# Nanobody design against phenylalanyl-tRNA synthetase subunit alpha

The target is phenylalanyl-tRNA synthetase subunit alpha from Flavobacteriaceae, possibly a single domain of it.

Target sequence: MRKDIDIPEVTDVHIAIVREWNTEYEWFDWYAYVINERKLPIEMVMVVSKGSDGQRKTATMRHAFPVVGPRDSQKVELIQAEVLEFDNQFDLSFFCEGKLYDKSFRFPKGSVTEKTIGKLPLLEAKGAMAQ

Starting nanobody, numbered sequentially along the chain: QVQLQESGGGLVQPGGSLRLSCAASGRTSDIYSSSWFRQAPGKEREFVAVAFYDFGATFYADSVQGRFTVSRDDAKNTVYLQMNSLKPEDTAVYYCAIRLDSDDPDIEYYWGQGTQVTVSA

Here is the predicted structure of the unmutated complex.
């Protein structure tokens, strides 16, 4: 199996969990975002999210976006606070310049808290970048 | 552990058509995507087409858009590539690939051994 040789490495496209102020309810919510730092649009963006604590699993959530523009971001889904206590995996697929990119991003359980978040590219709100 | 068997390659004249098949066996539950790639002599392997199992989505490289069609027969665990209006620059070894939808954090692609397509006058 030779996945790393035949699929280009993902650069300048990120998954982040972002802490956003909800002005209507006056509290913070957590959202997953795709952040496209590339100078070109990314196309057919597919995001599949899953959480696990080793015994229980969250529902698998699936999202598709036809385009995320150059140097732009896309809100993907609300992440309930209790889900951050799971290991979370986001599988991202997209095309840029006719090439398929594919990467699995991880947030270990407990790694995303208001004390561990920081500055994100292209967004005013703070969050954590997936590794 | 997925085994892929490609077939349908061969020699064809410019303007002709071929249909490639890729039959998957083994541990094939929860397929995320089925793809076709190709590698011409002296060149890197390049993307041709993908069929995602979610949303019925397909996507094609610009060089084959409108000429090639990817499709699936889920009952047979088989993906097809219909290649029409073939050109000499389509000459390559064609590989199918499957990515499983799994909880494993490492993305795994399973590759076939390839089938030769030769387009020459």
């Amino acid at each position: 199996m030779r996945k790393d040789i035949d699929i280009p490495e993902v650069t300048d496209v990120h998954i982040a969990i972002v802490r956003e102020w909800n002005t209507e309810y006056e509290w913070f919510d957590w959202y997953a975002y795709v952040i496209n730092e590339r100078k070109l649009p990314i196309e057919m963006v597919m995001v599949v999210s899953k959480g696990s604590d080793g015994q229980r699993k969250t529902a698998t959530m699936r999202h598709a976006f036809p385009v995320v523009g150059p140097r732009d971001s896309q809100k993907v889904e609300l992440i309930q606070a209790e889900v951050l206590e799971f290991d979370n995996q986001f599988d991202l697929s997209f095309f840029c310049e006719g090439k398929l990119y594919d990467k699995s991003f991880r947030f270990p359980k407990g790694s995303v808290t208001e004390k561990t978040i920081g500055k994100l590219p292209l967004l005013e709100a703070k969050g954590a970048m997936a590794q | 552990q997925v085994q892929l068997q490609e077939s349908g390659g061969g020699l064809v004249q410019p303007g002709g058509s071929l249909r490639l098949s890729c039959a998957a066996s083994g541990r094939t539950s929860d397929i995320y995507s089925s793809s076709w790639f190709r590698q011409a002599p002296g060149k890197e392997r390049e993307f041709v087409a993908v069929a995602f199992y979610d949303f019925g989505a397909t996507f094609y490289a610009d060089s084959v858009q409108g000429r090639f069609t990817v499709s699936r027969d889920d009952a047979k665990n088989t993906v097809y590539l219909q290649m029409n209006s073939l050109k000499p620059e389509d000459t390559a070894v064609y590989y199918c690939a499957i990515r499983l939808d799994s909880d494993d954090p490492d993305i795994e692609y399973y590759w076939g051994q390839g089938t030769q397509v030769t387009v020459s006058a």

All structures and outcomes here are computed predictions, and none has been tested experimentally.

## 1. Candidate S102N

S102N, in the binder's CDR3, leaves predicted binding about the same. Serine and asparagine both form a backbone hydrogen bond with target K50. A bond made through the main chain can survive a change of side chain, which probably explains the tie. The starting design remains the incumbent.

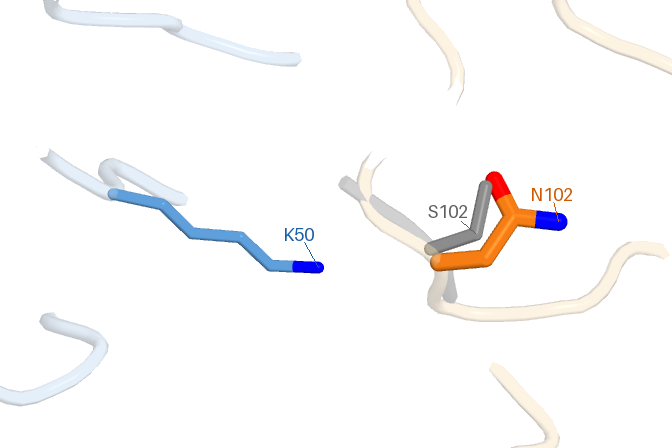
S102N near target K50, with the old side chain in gray, the new one in orange and target residues in blue. Dashes in these pictures mark polar contacts in a single prediction; the text counts only contacts that most of the models share.

## 2. Candidate Y32T

Y32T, in CDR1, brings a large predicted loss. The tyrosine rests against V48 and S93 on the target's strands and hydrogen-bonds to S93. With threonine, the complex cannot be modelled reliably. Threonine keeps a hydroxyl but is probably too short to replace the ring's packing or reach the same partner, and Y32 stays.

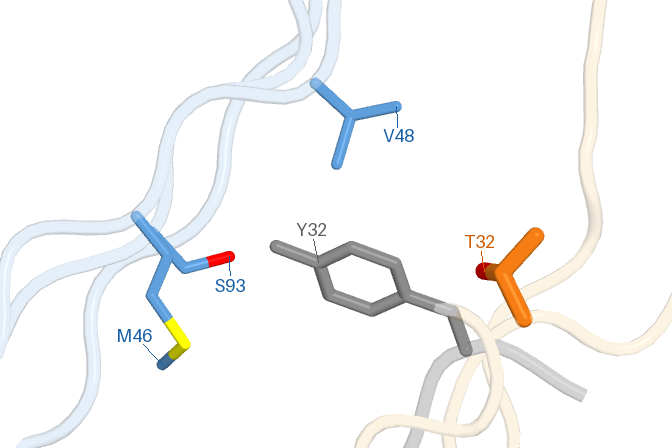
Y32T with target M46, V48 and S93.

## 3. Candidate D106G

The calculation disfavors D106G, in CDR3. The aspartate has no persistent contact with the target, yet the glycine variant's placement is uncertain, so lost contacts do not explain the result. Glycine may loosen the loop beside binder I107, which does touch the target. The incumbent is unchanged.

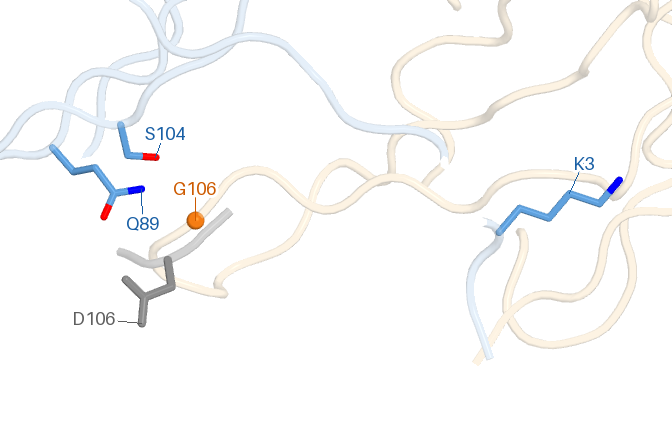
D106G with target K3, Q89 and S104.

## 4. Candidate I107A

With I107A, the nanobody is expected to be a much weaker binder. This CDR3 isoleucine lies across target D102, K103 and S104, whereas the alanine variant has no dependable binding position. Even a polar stretch of strand offers backbone and side-chain carbons to pack against, and isoleucine's fit there appears important. I107 is retained.

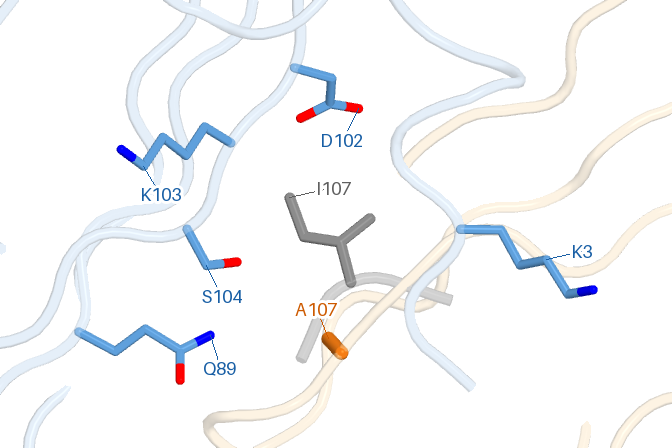
I107A with target K3, Q89, D102, K103 and S104.

## 5. Candidate Y109H

Y109H, also in CDR3, underperforms in silico. Tyrosine does double duty, packing against target I7 and D102 while hydrogen-bonding to D102. The histidine complex is too uncertain to assign contacts. Its smaller, more polar ring may be unable to cover I7 and reach the carboxylate at once, and the incumbent keeps Y109.

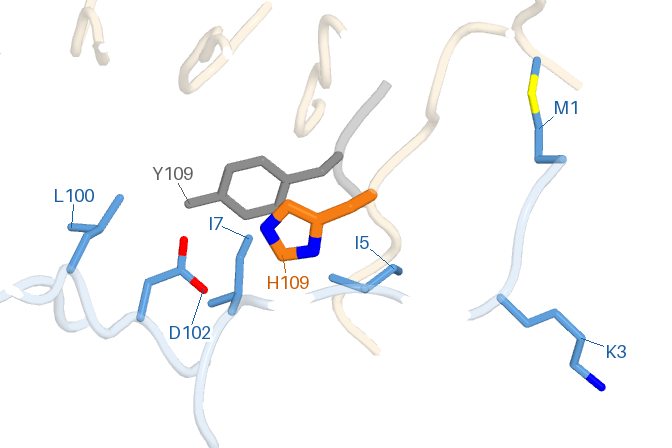
Y109H with target M1, K3, I5, I7, L100 and D102.

## 6. Candidate D101I

A predicted loss follows D101I in CDR3. The aspartate forms salt bridges with target K50 and R62, although it also sits near the like charge of target D91. Isoleucine can make neither bridge, and its variant has no reliable placement. The attraction seems to outweigh the nearby repulsion, and the mutation is dropped.

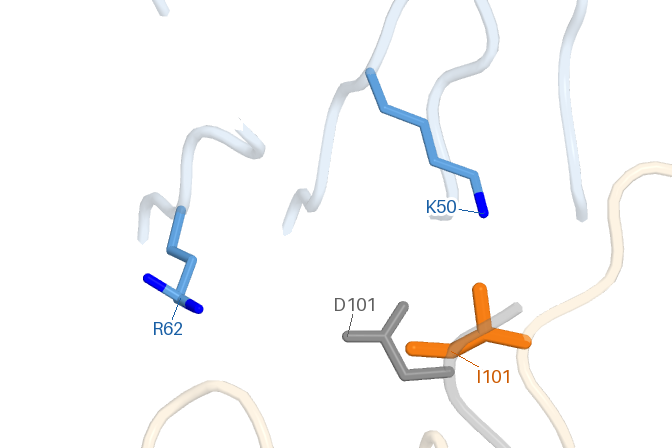
D101I with target K50 and R62.

## 7. Candidate E108Y

E108Y, in CDR3, is favored by the calculation. Neither glutamate nor tyrosine holds a steady contact with the target, so the contacts give no explanation. Removing a negative charge from an acidic loop, or supporting its shape with an aromatic residue, could help indirectly. This candidate becomes the incumbent.

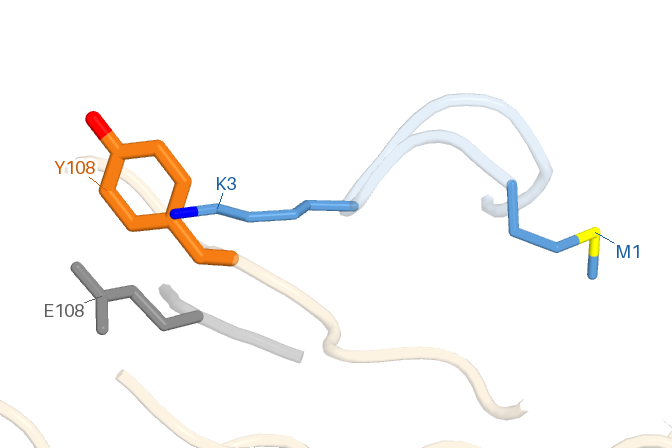
E108Y with target M1 and K3.

## 8. Candidate I107L

I107L is expected to make a weaker binder than the new incumbent. Isoleucine's packing along target D102, K103 and S104 gives way to a glancing contact between leucine and target M1. Binder Y32 gains contact with target V48, but that does not compensate. Leucine matches isoleucine in size and hydrophobicity, so together with I107A this suggests a need for isoleucine's beta-branched shape. I107 stays.

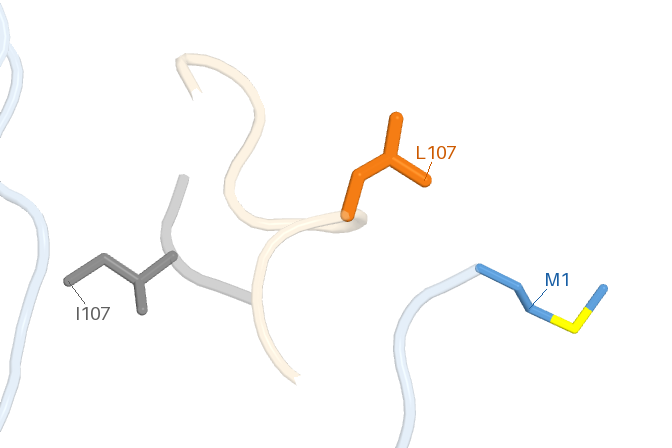
I107L with target M1, with the old binder superimposed on the new pose.

## 9. Candidate S102T

The calculation has no real preference between S102T and the incumbent. In this background, the binder's serine makes its backbone hydrogen bond to target Q89, and threonine does likewise. Binder Y32 also picks up contact with target V48. As with asparagine, the side chain seems to matter little, and the mutation is not carried forward.

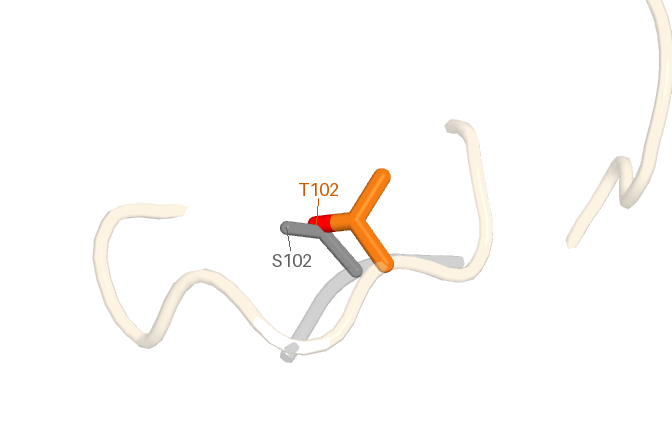
S102T, with no target residue close enough to be drawn.

## 10. Candidate Y108D

Y108D is disfavored by the calculation. Tyrosine has no lasting target contact, and aspartate only grazes target M1. Elsewhere, binder F55 loses its packing with target V48, and binder W111 with target I7. Both acidic residues tried at position 108 fare worse than tyrosine, which hints at an indirect effect of charge or loop shape. Y108 is kept.

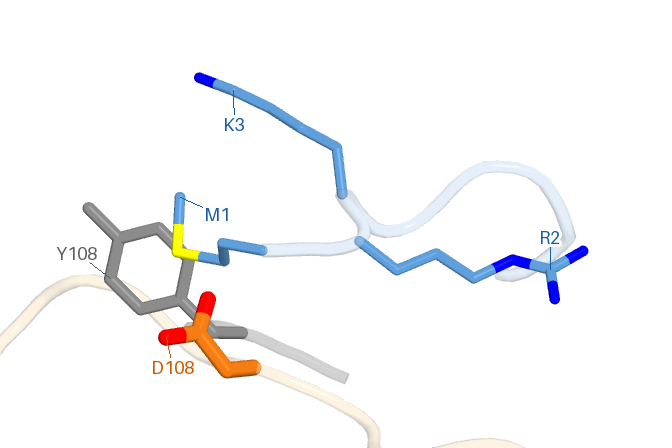
Y108D with target M1, R2 and K3.

## 11. Candidate S35Y

S35Y, in CDR1, underperforms by a wide margin in silico. Serine only brushes target L100, whereas tyrosine packs against it. Binder Y109 also gains contact with target L100, and binder Y32 with target V48.

However, target S93 loses its hydrogen bond with binder Y32 and its packing with binder F52, and binder F37 comes away from target I7. The bulky ring probably shifts the surfaces out of register, trading established contacts for less useful ones. The incumbent stands.

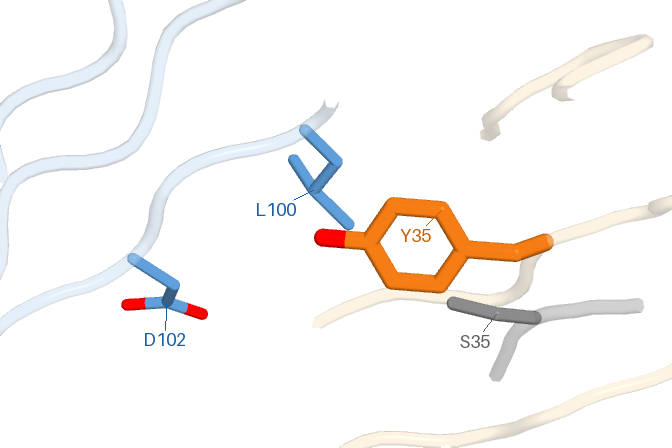
S35Y with target L100 and D102.

## 12. Candidate Y110F

Y110F, in CDR3, yields neither a predicted gain nor a loss. Tyrosine has no stable target contact, while phenylalanine settles against target M1 and binder W111 loses contact with target I7. These changes may cancel out, or a contact at the very end of the target chain may be worth little. Y110 remains.

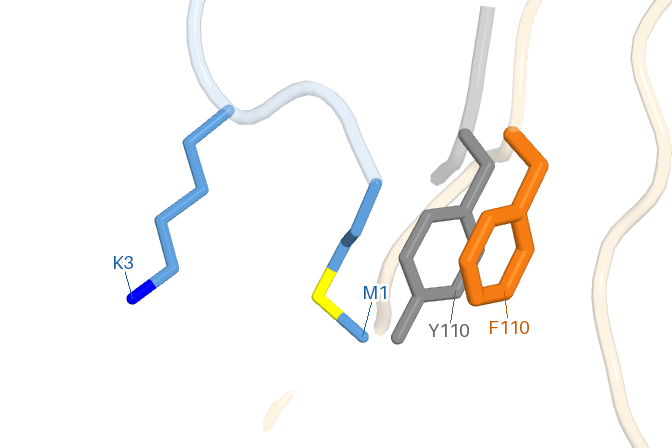
Y110F with target M1 and K3.

## 13. Candidate D54G

D54G, in CDR2, outperforms the incumbent in silico. Aspartate packs against target R62 and forms a salt bridge with it, while glycine makes only a faint contact, so the contacts alone do not explain the gain. An exposed salt bridge can be worth little once the cost of shedding water is paid, and glycine may ease the turn that carries binder F55. D54G joins E108Y in the new incumbent.

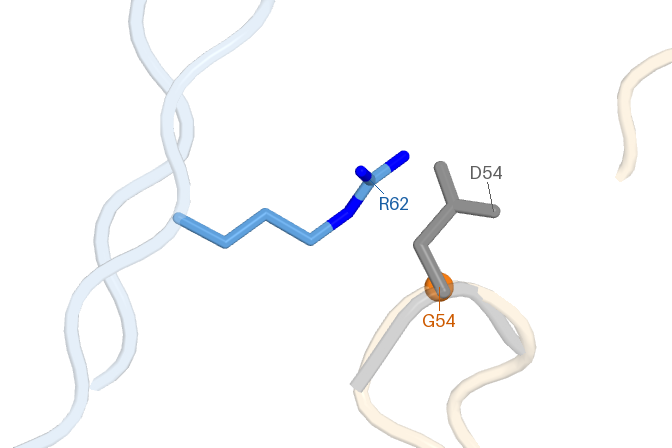
D54G with target R62.

## 14. Candidate F52Y

F52Y, in CDR2, performs on a par with the incumbent in silico. Both rings lie against target M46 and S93, and the added hydroxyl finds no hydrogen-bond partner on the target. Binder R99 also loses its packing with target D102. The shared ring appears to do the work, and F52 is retained.

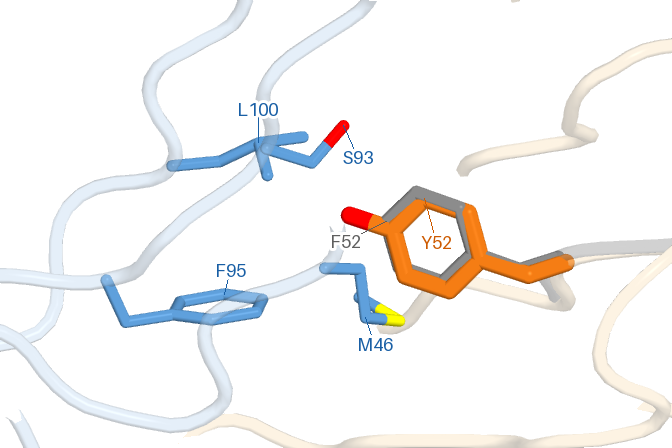
F52Y with target M46, S93, F95 and L100.

## 15. Candidate D106E

Predicted binding is essentially unchanged by D106E. Neither acid keeps a steady contact with the target, and binder Y32 loses its packing with target D91 at no evident cost. Alongside D106G, this suggests that the loop benefits from a side chain or a negative charge here, with some freedom in length. The incumbent keeps D106.

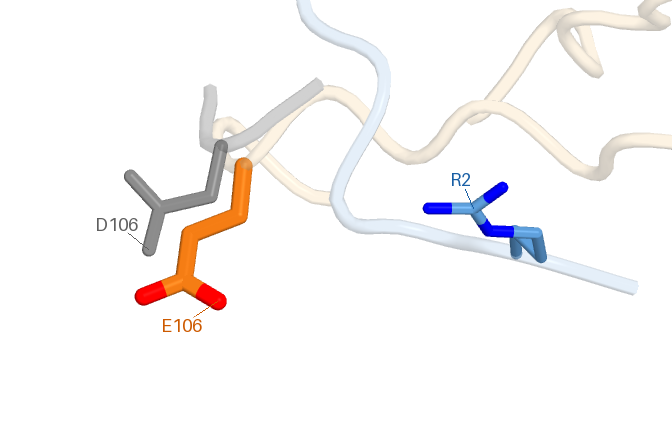
D106E with target R2.

## 16. Candidate S33F

S33F, in CDR1, gives a predicted gain. Serine has no regular contact with the target, whereas phenylalanine nestles against target I7, L100 and D102. Binder Y32 gains contact with target V48, while binder F47 loses packing with target L100, and binder R99 with target D102.

The ring probably fills unused space beside the hydrophobic I7 and L100. Unlike S35Y, it adds bulk while preserving the hydrogen bond from binder Y32 to target S93. This candidate becomes the incumbent.

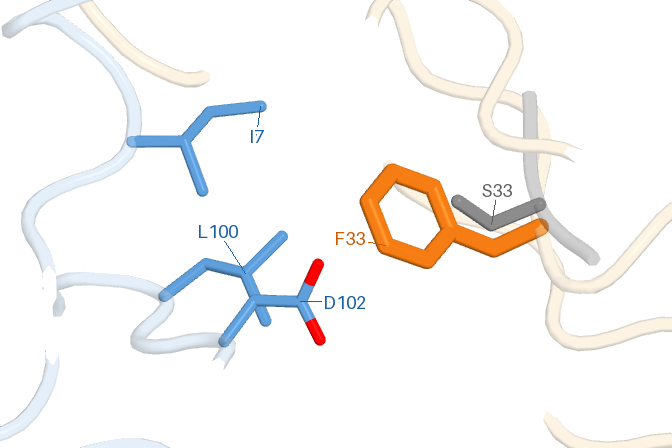
S33F with target I7, L100 and D102.

## What the predictions favor for this target

The best design carries S33F, D54G and E108Y. It is expected to be a much stronger binder than the starting nanobody, and its interface is modelled with confidence.

Final sequence: QVQLQESGGGLVQPGGSLRLSCAASGRTSDIYFSSWFRQAPGKEREFVAVAFYGFGATFYADSVQGRFTVSRDDAKNTVYLQMNSLKPEDTAVYYCAIRLDSDDPDIYYYWGQGTQVTVSA

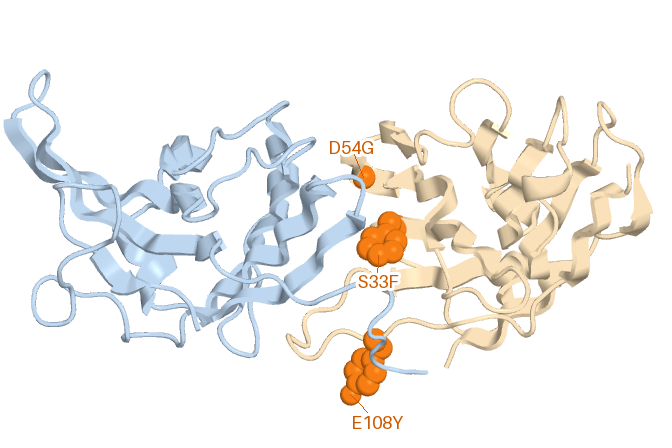
The final complex, with the target in pale blue, the binder in pale orange and side chains that differ from the start as orange spheres.

The predictions favor aromatic coverage of the target's strands and nearby loops. On the binder, Y32 supplies a ring for target V48 and a hydrogen bond to target S93, F33 covers target I7 and L100, and Y109 links target I7 and D102. Position 52 accepts phenylalanine or tyrosine against target M46 and S93, while position 107 prefers isoleucine along target D102 to S104. Binder F47, V50 and F59 surround target F95, and binder F55 spans target M46, V48 and R62 to A64, although these positions were not varied.

Charge appears to help selectively. The calculation favors keeping binder D101, which pairs with target K50, but prefers glycine at binder position 54 despite the lost bridge to target R62. The final model also has untested salt bridges from binder R45 to target D6, binder R99 to target D91 and D102, and binder D103 to target K50 and K57.

Binder position 102 tolerates the small polar residues tried, 106 takes either acid, 108 does best with tyrosine, and 110 accepts tyrosine or phenylalanine. The predictions argue against shrinking the binder's Y32, I107 or Y109, and against leucine at 107, isoleucine at 101, glycine at 106, an acid at 108 or a bulky tyrosine at 35.